# Antibody Fv design against a NifU C-terminal domain protein

The target was the NIF system FeS cluster assembly NifU C-terminal domain-containing protein from a Desulfurococcaceae archaeon.

Target sequence: MVRKYVLEDIVELYNKLHGVEAQAKILEIKDNGIVFVEFKGSFCHTCGVRDWLEDLAYLAQSRGIQVELVEMIEPRGEERDFKRVGVFKLSGSKNIACGGLSGGENC

Starting Fv, numbered sequentially along each chain: VH: QVQLQQSGAELMKPGASVKISCKATGYTFTSYFMEWVKQRPGHGLEWIGEIFPRRGLAHYNEKFKGKATFTADKSSNTAYMQLSSLTSEDSAVYYCARIEITEDKIEFYWGQGTSVTVSS VL: DIKMTQSPSSMYASLGERVTITCKASQDIYGNLNWFQQKPGKSPKTLIYRADNLADGVPSRFSGSGSGQDYSLTISSLEYEDMGIYYCLQNDVLLWTFGSGTKLEIK

All structures and binding outcomes here came from computational prediction, not from experiment.

Variant 1. Leucine went in place of heavy-chain Phe33 (CDR-H1), which lay against target Leu13, Leu17, Leu59, Ser62 and Arg63, and in place of heavy-chain Ala58 (CDR-H2), which grazed target Leu17. The pair came out behind in the prediction. The binding pose moved, Leu33 made no lasting contact, and Leu58 still only grazed the target. Leucine may have been too short to reach the leucine-rich patch.

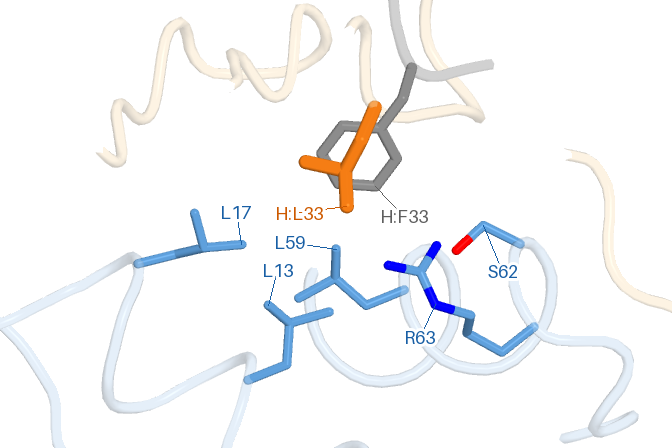
Leucine (orange) in place of heavy-chain Phe33 (gray), with target Leu13, Leu17, Leu59, Ser62 and Arg63 in blue. The close-ups each come from a single predicted structure, whose polar contacts are dashed; the description keeps to bonds found in a majority of the models.

Variant 2. Arginine replaced heavy-chain Phe33, and tyrosine replaced heavy-chain Phe52 (CDR-H2), which rested on target Tyr58 and Leu59. This was predicted to be very harmful, and no reliable pose emerged. A positive charge among leucines and beside target Arg63 was a plausible cause, though the tyrosine may have contributed.

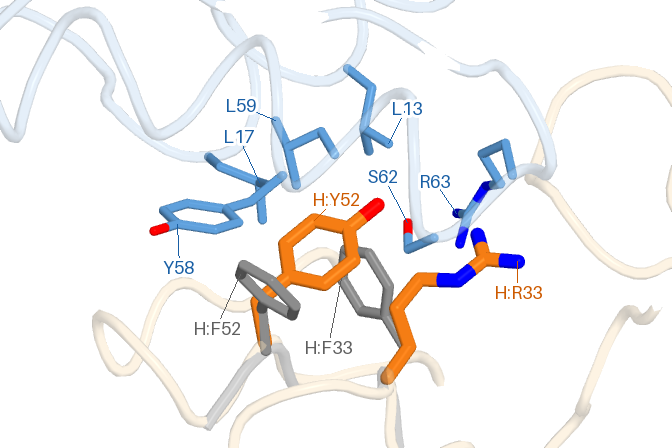
Heavy-chain Arg33 and Tyr52 overlaid on the earlier pose, with target Leu13, Leu17, Tyr58, Leu59 and Arg63.

Variant 3. Asparagine stood in place of light-chain Leu94 (CDR-L3), which sat against Glu12, Leu13 and Lys16 on a target helix. The prediction put it behind the starting design. Asn94 only brushed target Asp9 and Leu13, suggesting that a small polar group could not replace leucine's nonpolar packing.

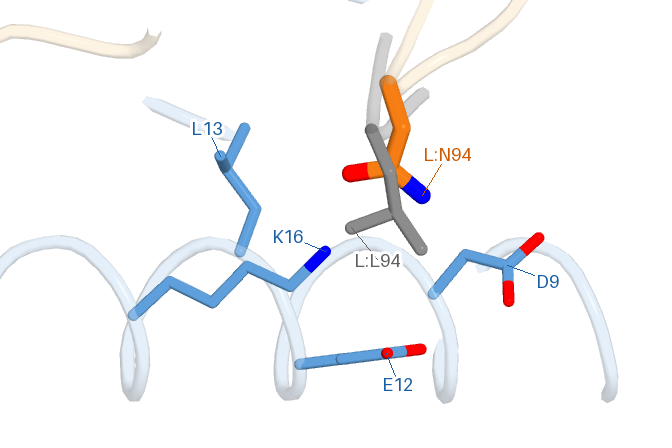
Asparagine in place of light-chain Leu94, with target Asp9, Glu12, Leu13 and Lys16.

Variant 4. Tryptophan replaced heavy-chain Phe52, the neighbor of target Tyr58 and Leu59, and arginine replaced light-chain Tyr30 (CDR-L1), which touched target Tyr5. The variant came out ahead in the prediction, and both substitutions were kept. Trp52 retained the old contacts and added target Asp55, while Arg30 still touched target Tyr5. Heavy-chain Arg55 lost its contact with target Trp52. The larger ring may have covered the helix better, but neither substitution was tested alone.

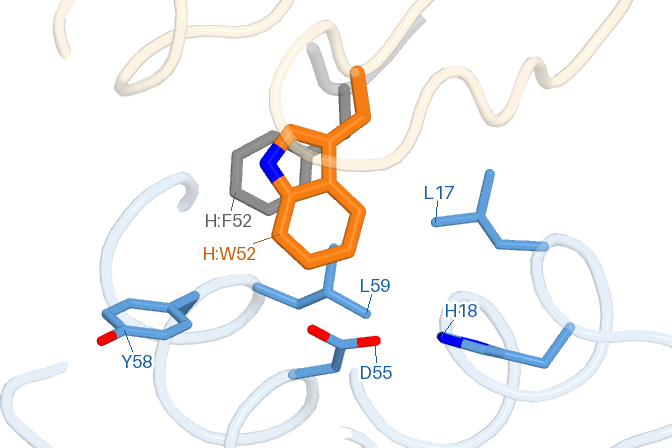
Tryptophan in place of heavy-chain Phe52, with target Asp55, Tyr58 and Leu59.

Variant 5. Tryptophan went in place of heavy-chain Phe33, now against target Leu17, Leu59 and Ser62, and phenylalanine in place of heavy-chain Leu57 (CDR-H2), against target Leu17 and His18. Together they fell far behind the best design so far in the prediction. Trp33 touched target Leu17, Leu59 and Arg63 and hydrogen-bonded to Ser62, and Phe57 kept leucine's partners. The pose shifted, however, perhaps because two larger rings crowded target Leu17.

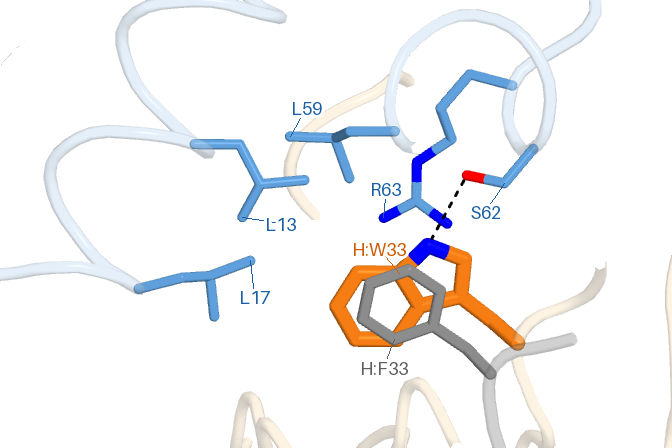
Tryptophan in place of heavy-chain Phe33, with target Leu17, Leu59, Ser62 and Arg63.

Variant 6. Methionine took the place of light-chain Leu95 (CDR-L3), which had no stable target contact. It was predicted to be helpful and joined Trp52 and Arg30 in the best design so far. Met95 made no stable contact either, but heavy-chain Glu103 gained a hydrogen bond to target Ser93. Any benefit was probably indirect, perhaps through the way the binding loops settled.

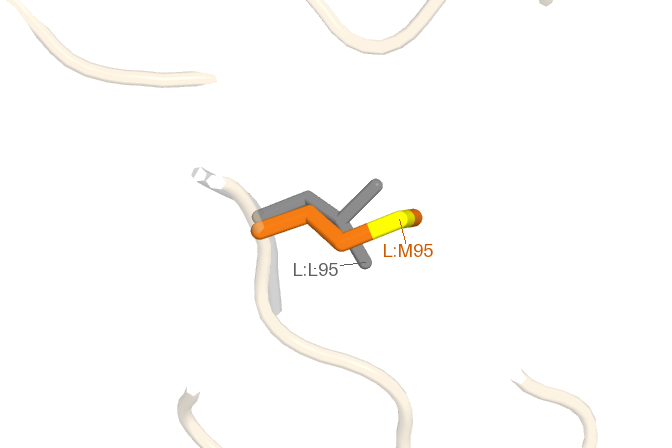
Methionine in place of light-chain Leu95, with no target residue close enough to draw.

Variant 7. Asparagine replaced heavy-chain Asp104 (CDR-H3), which formed a salt bridge with target Lys94. Proline replaced light-chain Val93 (CDR-L3), which touched target Asp9, Ile10, Leu13 and Arg63. The prediction rated the pair harmful. Neutral Asn104 lost the salt bridge, and Pro93 kept only the Asp9 contact and a backbone hydrogen bond to target Arg63. Either loss could have outweighed a new backbone hydrogen bond between heavy-chain Ile101 and target Gly64.

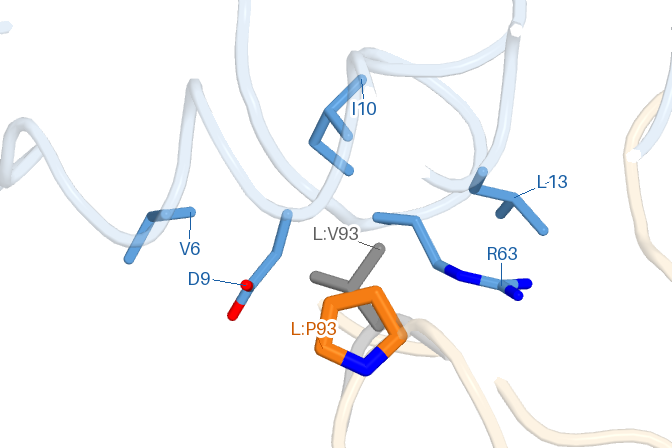
Proline in place of light-chain Val93, with target Asp9, Ile10, Leu13 and Arg63.

Variant 8. Threonine went in place of heavy-chain Leu57, beside target Leu17 and His18, and tyrosine in place of light-chain Leu94, now on target Asp9, Glu12 and Leu13. The predicted result was far behind the best design so far. The shorter Thr57 only skimmed target Leu17, Tyr94 lost target Glu12, and light-chain Val93 stopped packing against target Arg63. Poorer packing at either site could have been responsible.

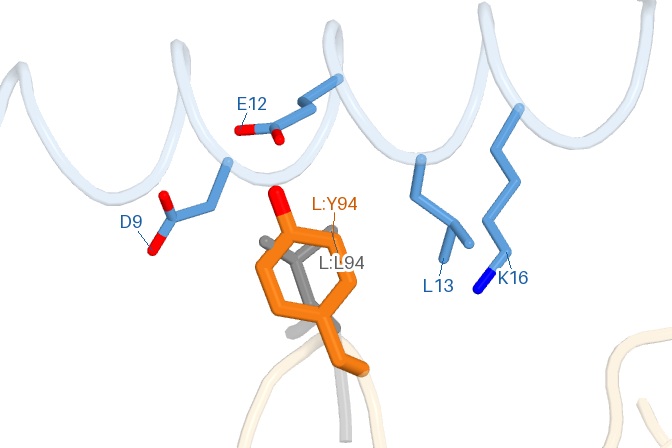
Tyrosine in place of light-chain Leu94, with target Asp9, Glu12, Leu13 and Lys16.

Variant 9. Tyrosine in place of light-chain Leu94, the neighbor of target Asp9, Glu12 and Leu13, was tried alone. It was predicted to be very harmful, so it could have sufficed for the previous drop. Tyr94 touched target Glu12, Leu13 and Lys16, but light-chain Val93 lost its packing with target Leu13 and Arg63, and heavy-chain Glu103 lost its bond to target Ser93. With asparagine also behind, the site seemed to suit a medium-sized nonpolar side chain.

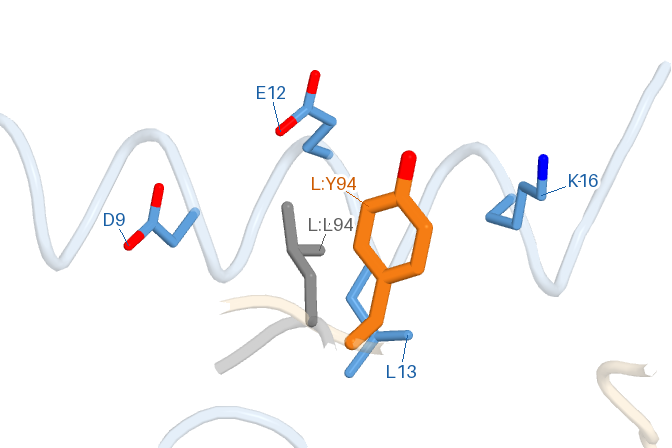
The single substitution of tyrosine for light-chain Leu94, with target Asp9, Glu12, Leu13 and Lys16.

Variant 10. Threonine replaced light-chain Asp92 (CDR-L3), which had no lasting contact with the target. The change was predicted to be harmless, but offered no gain and was not kept. Thr92 also stayed clear of the target, which probably explained the tolerance.

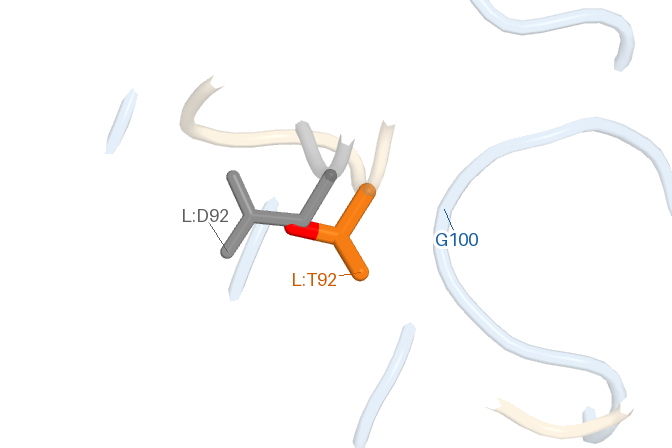
Threonine in place of light-chain Asp92, with target Gly100.

Variant 11. Glycine went in place of heavy-chain Phe33, on target Leu17, Leu59 and Ser62, and tryptophan in place of light-chain Arg30, on target Tyr5. The variant came out behind in the prediction. Gly33 made no stable contact, and Trp30 only grazed target Cys98 and Gly99. Heavy-chain Trp52 traded target Asp55 and Tyr58 for Leu17 and Ser62, apparently moving toward the gap left by the missing ring.

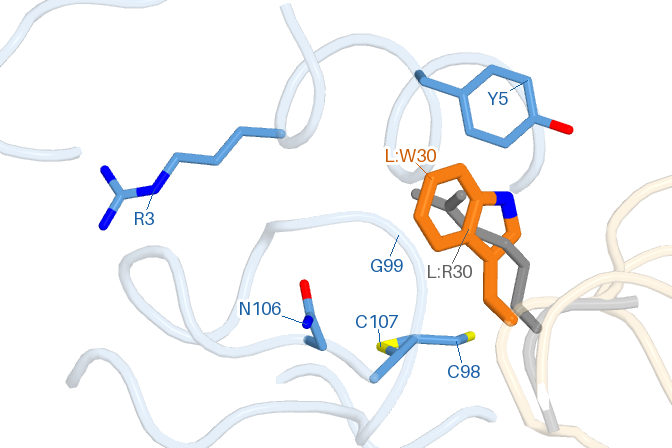
Tryptophan in place of light-chain Arg30, with target Tyr5, Cys98 and Gly99.

Variant 12. Tyrosine replaced heavy-chain Trp52, which covered target Asp55, Tyr58 and Leu59, and lysine replaced heavy-chain Ile101 (CDR-H3), which touched target Arg63 and Gly64. The prediction placed this far behind. Tyr52 hydrogen-bonded to target Asp55 but lost Tyr58, while Lys101 kept only target Arg63. Reduced packing and two adjacent positive charges were both possible causes.

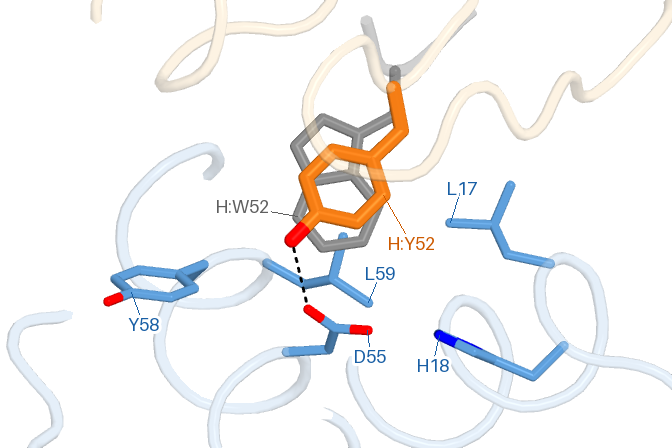
Tyrosine in place of heavy-chain Trp52, with target Asp55, Tyr58 and Leu59.

Variant 13. Glycine stood in place of heavy-chain Trp52, on target Asp55, Tyr58 and Leu59, and glutamate in place of heavy-chain Asp104, the partner of target Lys94. Predicted harm was large. Neither new residue held a contact, although glutamate kept the charge. The pose changed, and heavy-chain Phe33 left target Leu17 and Ser62 for Tyr58. Losing the tryptophan ring may have removed an anchor.

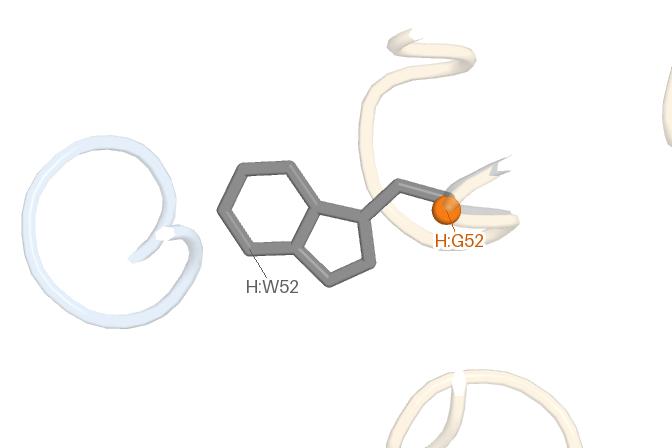
Glycine in place of heavy-chain Trp52, with the old binder overlaid on the new pose and no target residue close enough to draw.

Variant 14. Histidine replaced heavy-chain Phe33, against target Leu17, Leu59 and Ser62, and tyrosine replaced heavy-chain Arg55 (CDR-H2), which formed a salt bridge with target Asp55. The pair came out far behind in the prediction, without a dependable pose. A polar ring among leucines, the missing charge, or both may have been the cause.

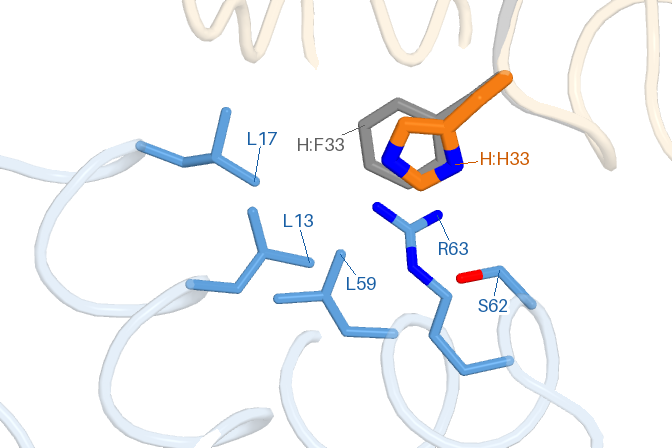
Heavy-chain His33 overlaid on the earlier pose, with target Leu13, Leu17, Leu59, Ser62 and Arg63.

Variant 15. Arginine went in place of heavy-chain Trp52, and methionine in place of heavy-chain Arg55. Both old residues contacted target Asp55, and the tryptophan also covered target Tyr58 and Leu59. This was predicted to be very harmful. Arg52 took over the salt bridge and touched target Tyr58 but not Leu59, while Met55 lay against target Trp52 and Asp55. The relocated charge apparently could not replace the original combination of ring and salt bridge.

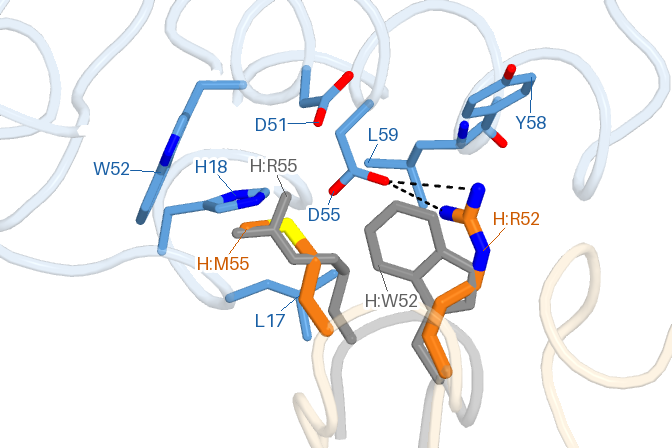
Heavy-chain Arg52 and Met55, with target Trp52, Asp55, Tyr58 and Leu59.

Variant 16. Leucine replaced both heavy-chain Arg54 (CDR-H2), which rested on target Tyr58, and heavy-chain Glu103 (CDR-H3), which hydrogen-bonded to Ser93 and Lys94 in a target loop. The variant trailed in the prediction. Leu54 still touched target Tyr58, whereas Leu103 had no stable contact. The lost polar bonds were a likely, though unisolated, cause.

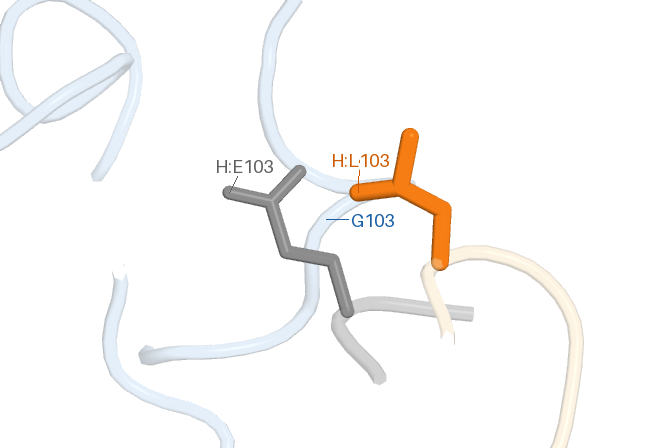
Leucine in place of heavy-chain Glu103, with target Gly103 and the old binder overlaid on the new pose.

Variant 17. Methionine went in place of heavy-chain Leu57, on target Leu17 and His18, and tryptophan in place of heavy-chain Ala58, which grazed target Leu17. The pair was predicted to be harmful. Both new residues kept the same contacts, which left the result unexplained.

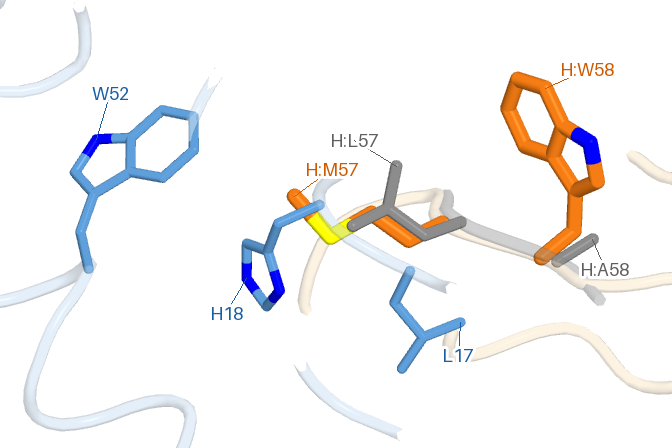
Heavy-chain Met57 and Trp58, with target Leu17, His18 and Trp52.

The best design overall was variant 6, carrying heavy-chain Trp52 and light-chain Arg30 and Met95. It came out far ahead of the start in the prediction, with moderate confidence in its modelled interface.

Final sequence: VH: QVQLQQSGAELMKPGASVKISCKATGYTFTSYFMEWVKQRPGHGLEWIGEIWPRRGLAHYNEKFKGKATFTADKSSNTAYMQLSSLTSEDSAVYYCARIEITEDKIEFYWGQGTSVTVSS VL: DIKMTQSPSSMYASLGERVTITCKASQDIRGNLNWFQQKPGKSPKTLIYRADNLADGVPSRFSGSGSGQDYSLTISSLEYEDMGIYYCLQNDVLMWTFGSGTKLEIK

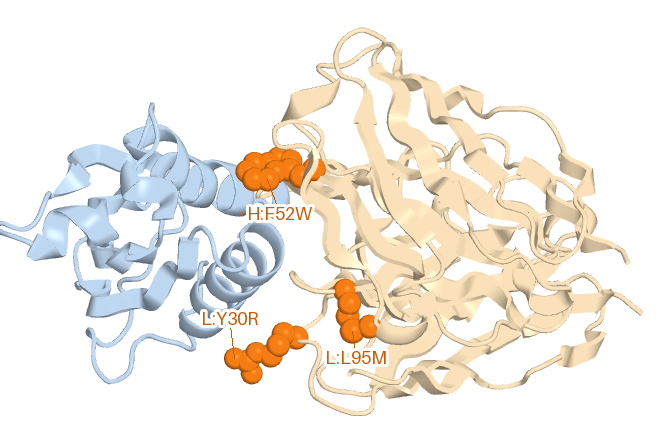
The final complex, with the target pale blue, the binder pale orange and the substituted side chains as orange spheres.

The predictions favored nonpolar side chains of the right size against the target's helices. Heavy-chain Phe33 and Leu57 met target Leu17, heavy-chain Trp52 covered target Tyr58 and Leu59, and light-chain Val93 and Leu94 lay against target Leu13. Charged residues complemented this core: heavy-chain Glu50 paired with target Arg63, heavy-chain Arg55 with target Asp55, and heavy-chain Glu103 and Asp104 with the target's Ser93–Lys94 loop. Light-chain Met95 was favored despite making no stable contact.

The clearest things to avoid were a small polar or bulky aromatic residue at light-chain position 94. Variants that replaced heavy-chain Phe33, Trp52 or Leu57, or disturbed the charge pairs, also all came out behind in the prediction, although each carried two substitutions, so the individual preferences were less certain.